# Trials on an antibody against the molybdopterin synthase sulfur carrier subunit

The target was the bacterial molybdopterin synthase sulfur carrier subunit: MHVTVRLFARLRELTGAAELTRELPDGATVGAAWESLARDFPSLTAYTASVSCAVNEEYSRPSHRLEDGDEIAFLPPVSGG

The starting antibody Fv, numbered sequentially along its heavy (H:) and light (L:) chains: VH: QVQLVQSGAEVKKPGSSVKVSCKASGGIDPRDPISWVRQAPGQGLEWMGWIIPILGKTNYAQKFQGRVIITADESSNTAYMELNSLKSEDTAVYYCAKLKYGYGGFGGDISNLGMDIWGQGTMVTVSS VL: DIVLTQTPLSLPVSLGDQASISCRSSQSLLDSDGDTYLHWYLQKPGQSPKLLIYKVSNRASGVPDRFSGSGSGTDFTLKISRVEAEDLGVYFCSQNRLSRPVTFGAGTKLELK

In silico complex, binder last:
Amino acid sequence: MHVTVRLFARLRELTGAAELTRELPDGATVGAAWESLARDFPSLTAYTASVSCAVNEEYSRPSHRLEDGDEIAFLPPVSGG
Amino acid sequence: QVQLVQSGAEVKKPGSSVKVSCKASGGIDPRDPISWVRQAPGQGLEWMGWIIPILGKTNYAQKFQGRVIITADESSNTAYMELNSLKSEDTAVYYCAKLKYGYGGFGGDISNLGMDIWGQGTMVTVSS
Amino acid sequence: DIVLTQTPLSLPVSLGDQASISCRSSQSLLDSDGDTYLHWYLQKPGQSPKLLIYKVSNRASGVPDRFSGSGSGTDFTLKISRVEAEDLGVYFCSQNRLSRPVTFGAGTKLELK
């Protein structure tokens, strides 16, 4: 399945992108999407304990199961800037 | 310390619009919603809607759907509430308030901790 | 659509009295995460509302311990163990779930008799 990942603030700076398309196995979770992204951009790992997640503009847990075409936002804390 | 500072009082004619600003004088977490609440003279509190500044996501009370527009400008730490097609019963003090969320981090829940910071209020009087 | 009913609407007291304010919800406020998102605010004359109690029983920063909240499900109570002059004003209960509309009770005016 394909999902869109929106990145904000310091996460945007660390990846060089405000938005990425990611291919994930069917049934993948928000957490799996983060882990996949952090493998490609290891500097994101420092934010794992503090990042918040939203799916289709609704706050969600990392355990939330994704569907094809979902939009994920990863939101760092304010001081994460 | 964080304060929410609102624009000054306004007198409006029926049928016009008003746009009230709400500026954070310190850093606020843009993941926390900014709510708008009004209070007619001698009446209780009435929630109008909120915005999550970092997402741009809004939620409006059904009563105001179609008449209210809530926006945020992250670069200026300012939220706005615009109310259209004003009537005399829209005469009220309009407050902005920051809703405090508790963020559990990755794997944690987001919890609602109430509206912990309120603006000073903006009186809007609608009269002919 | 959640209606909060406060009683009484007016509560005359003498300084030093205990005061008790009720808030009843048209439906349970217990959320699936196990929390109950019922909050209390005080609005003193001429001032903005101020958060007193969040999630039923947690005092906000700077709120004296003479304020306490309790309840569950649909029935909630705010108590003031010894009323002081600075406690006078209008008390509002509120429910506020994540990503849901906010509602307020009509308010309870705490005033000197």

All structures and outcomes here are computed predictions, and none has been tested by experiment.

## Trial 1: L:D33W

L:D33W replaced a CDR-L1 aspartate that had no stable contact with the target. Predicted binding was essentially unaffected, so the starting design remained the template, the best design so far.

The tryptophan lay against target R61, and H:F106 gained a backbone hydrogen bond with target V51, but H:K57 lost its salt bridge to target E58. These changes may have cancelled out.

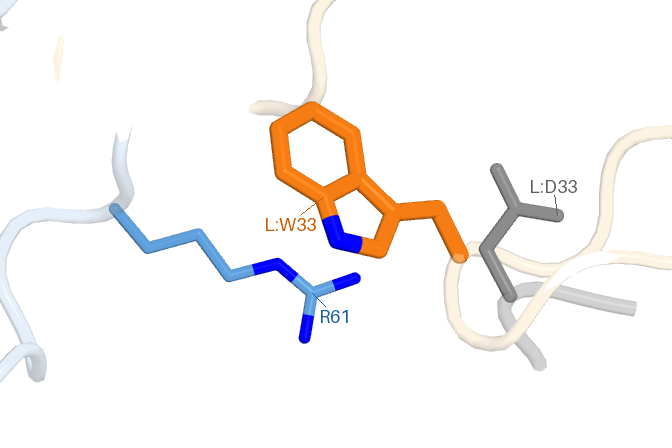
L:D33W is shown near target R61, with the old side chain in gray, the new one in orange and target residues in blue. Throughout, dashed lines are the polar contacts of just the one model drawn; the description keeps to bonds found in a majority of the models.

## Trial 2: H:D29P

H:D29, in CDR-H1, only grazed target V78. With H:D29P introduced, predicted affinity fell sharply.

No reliable bound arrangement emerged. So light a contact hardly explains the loss, but the aspartate may have helped shape its loop, where H:P30 and H:R31 both touched the target.

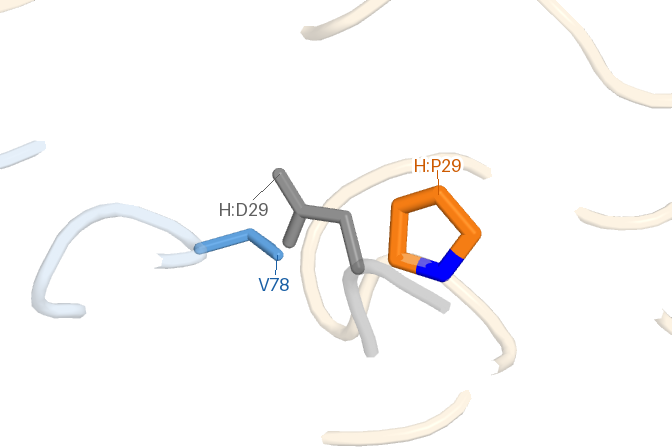
H:D29P is shown with target V78.

## Trial 3: H:D29H

H:D29H changed the same aspartate at the edge of target V78. For this variant, modelled binding declined steeply.

Again the complex could not be placed with confidence. Histidine lacks proline's backbone restrictions, so the shared result suggests that the aspartate itself mattered, perhaps through its small size or negative charge.

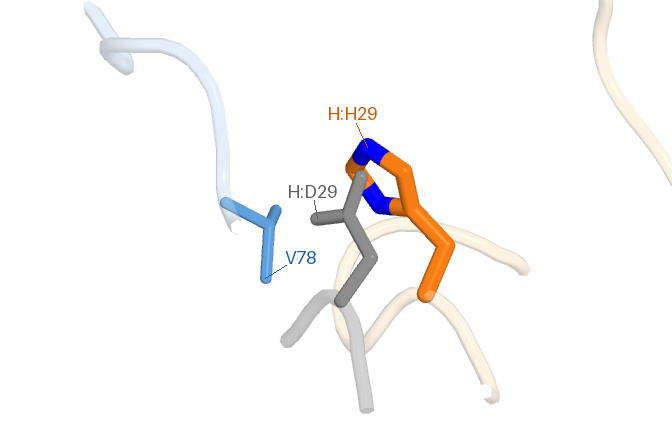
H:D29H is shown with target V78.

## Trial 4: H:I110G

H:I110G removed a CDR-H3 side chain that rested on target Y59. Versus the template, the variant was predicted to be the weaker binder.

Glycine made no lasting contact, and the salt bridge from H:K57 to target E58 disappeared. H:Y103 settled against target Y59, while H:R31 and H:G105 gained hydrogen bonds to the target backbone. These apparently did not make up for losing isoleucine's nonpolar cover over the aromatic ring.

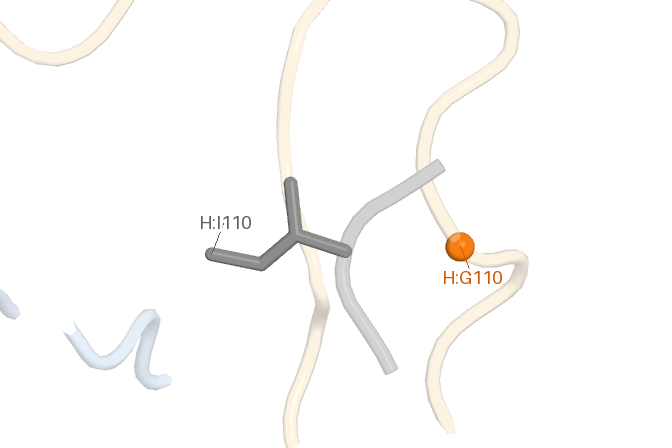
H:I110G is shown with the old binder laid onto the new pose, and no target residue close enough to draw.

## Trial 5: H:I28V and H:Y103D

This trial paired H:I28V in CDR-H1 with H:Y103D in CDR-H3. The isoleucine had no consistent target contact, and the tyrosine brushed target S52 and Y59. Predicted binding weakened relative to the template.

The valine just reached target V78, while the aspartate held no contact. Losing the ring beside target S52 and Y59 may have hurt, but neither replacement was tested alone.

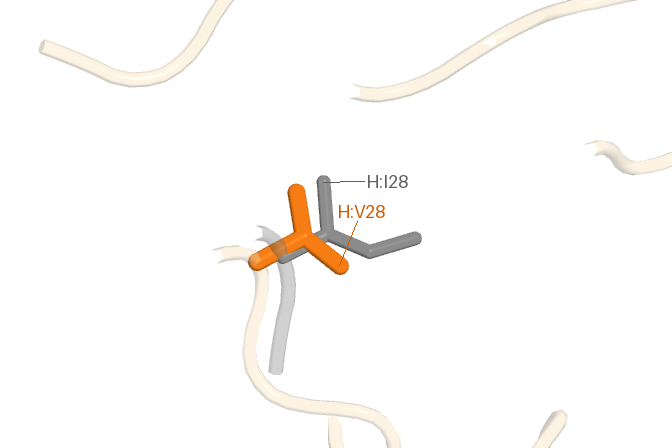
H:I28V is shown, with no target residue close enough to draw.

## Trial 6: H:Y103R and H:I110V

H:Y103R and H:I110V changed the tyrosine that skimmed target S52 and Y59 and the isoleucine that lay against Y59. Together they diminished predicted binding.

The arginine found no stable partner, the valine touched target R61 instead of Y59, and H:G105 gained a backbone hydrogen bond with target A49. As with glycine, a smaller residue at H:110 gave up target Y59, a plausible cost, though the arginine may share the blame.

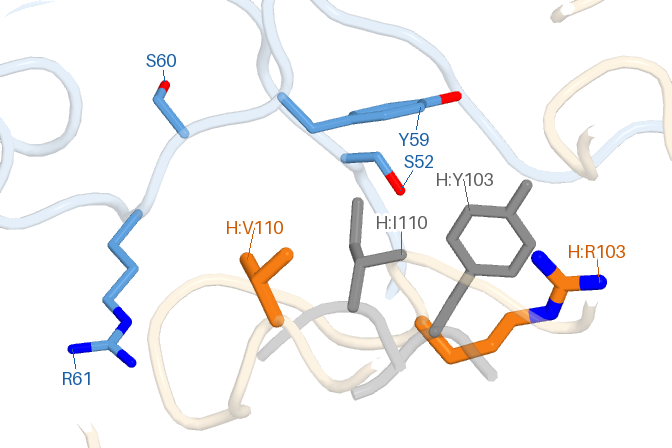
H:I110V and H:Y103R are shown with target S52, Y59, S60 and R61.

## Trial 7: H:L55Y and H:Y103H

H:L55, in CDR-H2, leaned on target L75, and H:Y103 lightly touched target S52 and Y59. With H:L55Y and H:Y103H introduced, predicted affinity rose, and this design became the template.

The new tyrosine spread across target F8, E57, A73 and L75, and the histidine hydrogen-bonded to target S52. H:R31 added hydrogen bonds to the backbone of target S50 and L75, and H:K57 switched its salt bridge from target E58 to E57. A broad ring probably suited the largely nonpolar strand surface, and a compact polar ring the serine hydroxyl, but their contributions could not be separated.

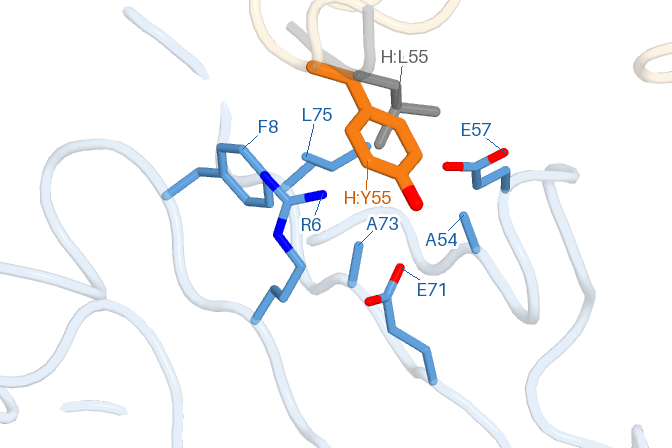
H:L55Y is shown with target R6, F8, A54, E57, E71, A73 and L75.

## Trial 8: H:G107S

H:G107S added a small side chain at a CDR-H3 position with no steady hold on the target. Modelled affinity stayed about level, and the template was kept.

The serine only brushed target T48 and A49. There seemed to be room for it, but little for it to gain.

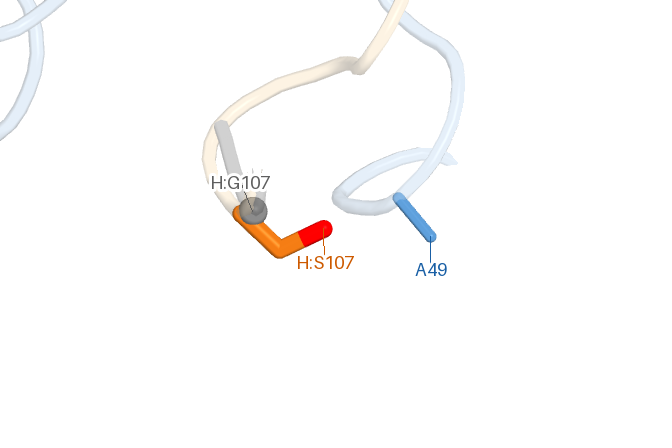
H:G107S is shown with target A49.

## Trial 9: H:H103T and L:R100H

H:H103T replaced the histidine bonded to target S52, and L:R100H replaced a CDR-L3 arginine that formed a salt bridge with target E58. Versus the template, this variant was predicted to be a far weaker binder.

Neither new residue kept a stable contact. H:F106 also lost target F74, and L:D33 lost the packing and salt bridge it made with target R61 in this template. Threonine was probably too short and histidine too weakly charged to preserve the old interactions, though either could have dominated the loss.

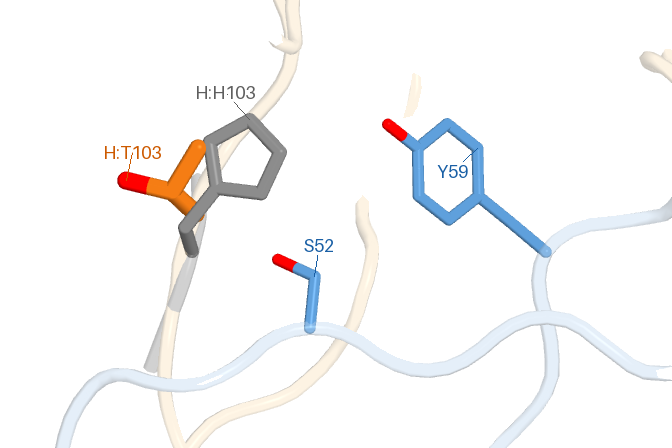
H:H103T is shown with target S52 and Y59.

## Trial 10: H:R31S and H:H103R

This trial combined H:R31S with H:H103R. H:R31, in CDR-H1, hydrogen-bonded to target S52 and the backbone of S50 and L75, bonded to Y59 through its own backbone, and lay along L75, P76 and P77. H:H103 also bonded to target S52. Predicted binding weakened drastically.

No trustworthy pose was found. Serine lacks arginine's reach and spread of hydrogen-bond donors, which could explain the result, although the histidine was lost too.

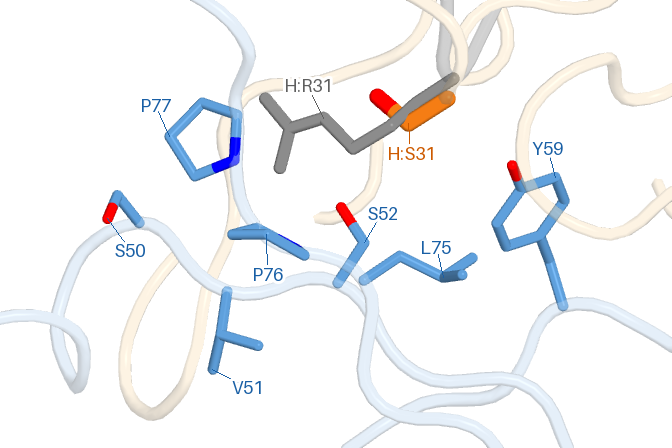
H:R31S is shown with target S50, V51, S52, Y59, L75, P76 and P77.

## Trial 11: L:S99L

L:S99L changed a CDR-L3 serine that sat against target E58 and hydrogen-bonded to the backbone of target Y59. Predicted binding was greatly diminished by it.

Leucine still touched target E58, but the hydrogen bond vanished and H:I110 lost contact with target Y59. A new backbone bond between H:G105 and target A49 did not compensate. This spot probably needed a small polar side chain to fit against the target loop.

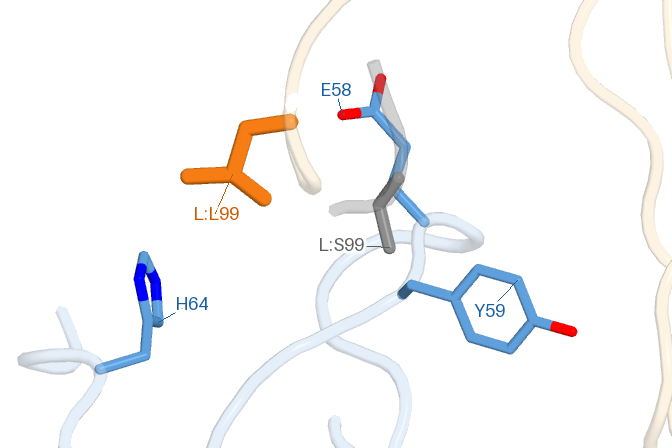
L:S99L is shown with target E58, Y59 and H64, with the old binder laid onto the new pose.

## Trial 12: H:I52A and H:D109L

H:I52, in CDR-H2, rested on target Y59, while H:D109, in CDR-H3, only grazed target R61 in this template. With H:I52A and H:D109L introduced, predicted affinity fell a long way.

The modelled arrangement was too uncertain to assign contacts. Alanine may have left a gap beside target Y59, and leucine removed a negative charge near target R61. Either or both could have been responsible.

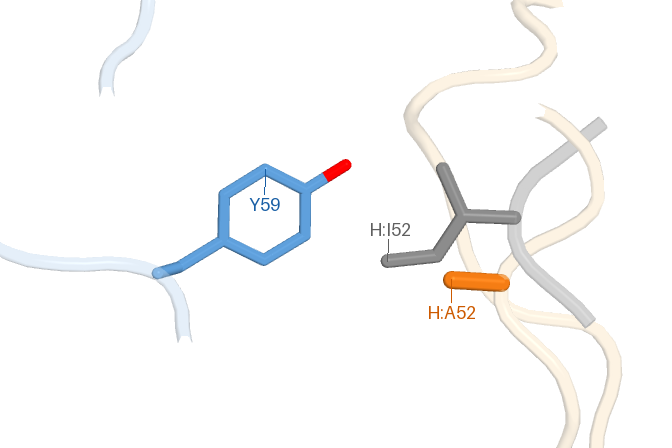
H:I52A is shown with target Y59.

## Trial 13: H:H103Y and H:F106W

H:H103Y undid the earlier replacement at target S52, and H:F106W enlarged a CDR-H3 ring nestled among target G31, W34, T48, V51, P62 and F74. For this variant, predicted affinity declined.

The tyrosine only skimmed target S52 and Y59, without the hydrogen bond. Tryptophan kept most of the pocket but missed target F74, and its backbone bond moved from target T48 to A49. H:R31 lost its bond to the target L75 backbone, and L:D33 let go of target R61. The larger ring may have shifted the fit, but the reversion could also account for the decline.

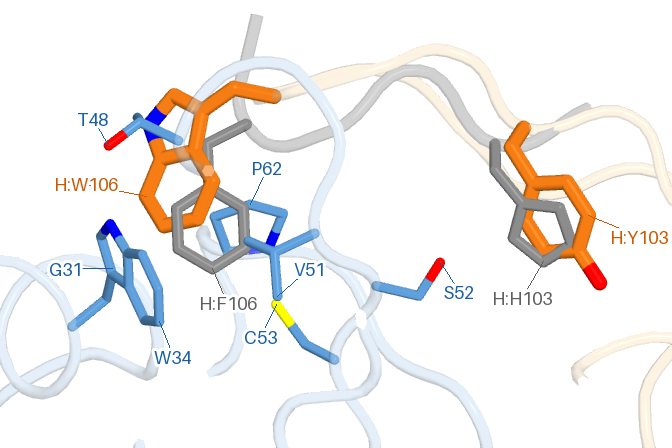
H:F106W and H:H103Y are shown with target G31, W34, T48, V51, S52, C53 and P62.

## Trial 14: H:R31N and H:H103T

H:R31N and H:H103T replaced both residues bonded to target S52, including the arginine that stretched from target S50 to P77. Versus the template, the variant was predicted to bind much more weakly.

No dependable pose resulted. Asparagine, like serine, was probably too short to sustain the arginine's network. However, both H:R31 replacements came with a change at H:103, so the arginine's role was not isolated.

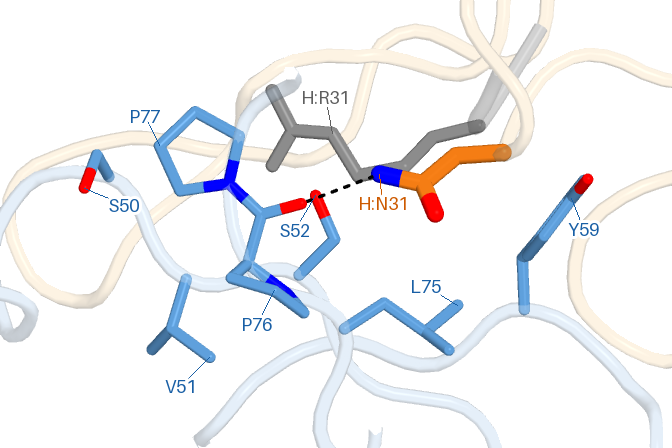
H:R31N is shown with target S50, V51, S52, Y59, L75, P76 and P77.

## Trial 15: H:K57N

H:K57N replaced a CDR-H2 lysine that lay against target E57 and formed a salt bridge with it. Predicted binding improved, and the variant became the template.

Asparagine stayed against target E57 and hydrogen-bonded to its backbone. A short amide gripping the main chain may have been more secure than a flexible lysine, whose salt bridge had shifted or vanished in earlier trials.

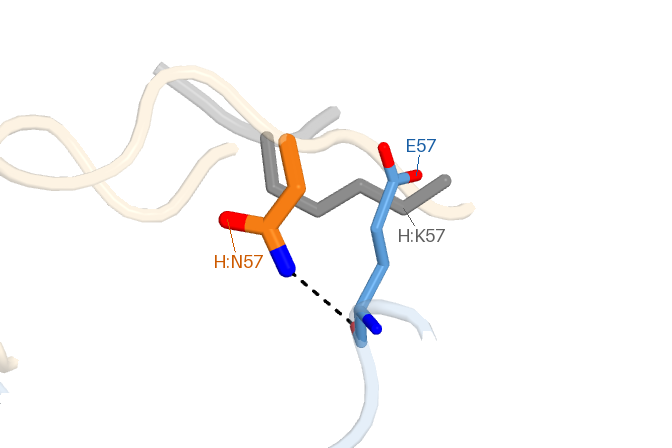
H:K57N is shown with target E57.

## Trial 16: H:I54L

H:I54L changed a CDR-H2 isoleucine in contact with target F8 and L75. Predicted binding was enhanced by it, making this the new template.

Leucine kept those partners and reached target V78, while neighboring H:Y55 gained contact with target R6. The gain came despite H:D109 losing a salt bridge to target R61. Moving the side chain's branch farther from the backbone probably gave a better fit to this hydrophobic patch.

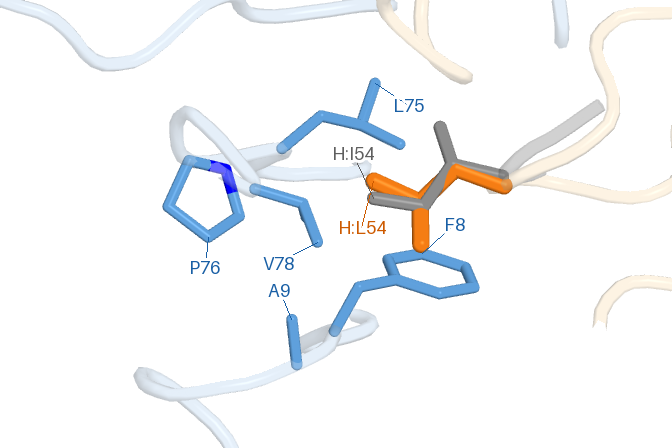
H:I54L is shown with target F8, A9, L75, P76 and V78.

## Trial 17: H:G104Y

H:G104, in CDR-H3, made only glancing contact with target A49. With H:G104Y introduced, predicted affinity held about steady, and the template was retained.

The tyrosine likewise only grazed target A49, suggesting that its ring found little to cover. H:D109 regained contact and a salt bridge with target R61, without a clear overall benefit.

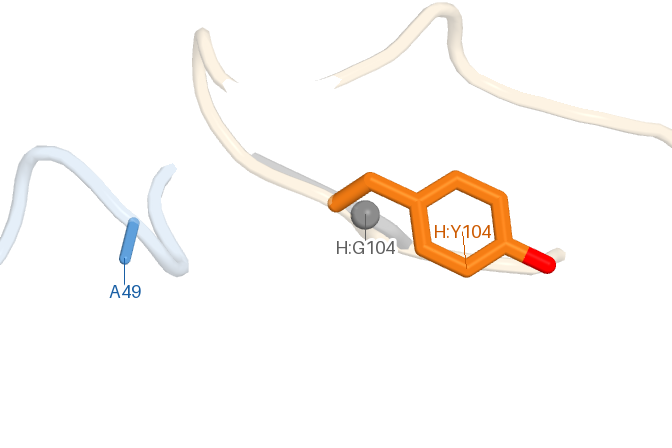
H:G104Y is shown with target A49.

## The best design and what the predictions favor

The best design came from trial 16 and carried H:I54L, H:L55Y, H:K57N and H:Y103H. It had a confidently modelled interface and was predicted to bind far better than the start.

Its sequence: VH: QVQLVQSGAEVKKPGSSVKVSCKASGGIDPRDPISWVRQAPGQGLEWMGWIIPLYGNTNYAQKFQGRVIITADESSNTAYMELNSLKSEDTAVYYCAKLKYGHGGFGGDISNLGMDIWGQGTMVTVSS VL: DIVLTQTPLSLPVSLGDQASISCRSSQSLLDSDGDTYLHWYLQKPGQSPKLLIYKVSNRASGVPDRFSGSGSGTDFTLKISRVEAEDLGVYFCSQNRLSRPVTFGAGTKLELK

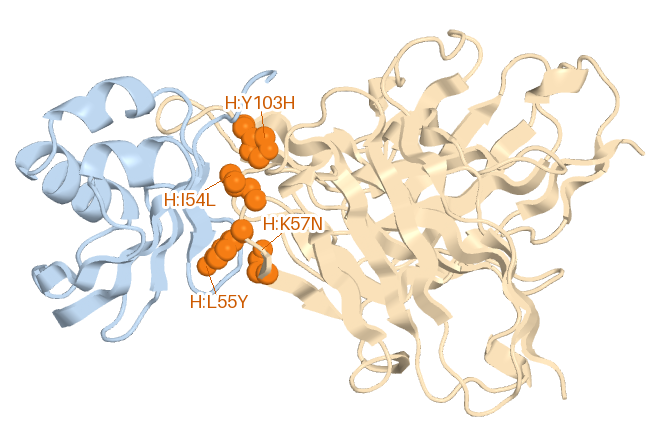
The final complex is shown with the target in pale blue, the binder in pale orange and the side chains that differ from the start as orange spheres.

The predictions favored close nonpolar coverage of target F8, A73, L75 and V78, supplied by leucine at H:54, tyrosine at H:55 and proline at H:30. That tyrosine also hydrogen-bonded to target E71. Phenylalanine at H:106 occupied the pocket around target W34, V51 and F74, while H:I52, H:Y101, H:I110 and L:L98 surrounded target Y59.

Among polar contacts, the predictions favored a long arginine at H:31 and histidine at H:103 around target S52, although both were only changed in pairs. They favored short hydrogen-bonding side chains, asparagine at H:57 and serine at L:99, against the backbone of target E57 and Y59. L:D31 and L:D33 met target R61 with negative charge, and L:R100 was safest kept for target E58.

The predictions argued against replacing H:D29 despite its slight contact, shrinking the isoleucines beside target Y59, or putting a bulky nonpolar group at L:99. Extra bulk at H:104 or H:107 brought no clear predicted gain, and a salt bridge alone was a poor guide to which design would fare better.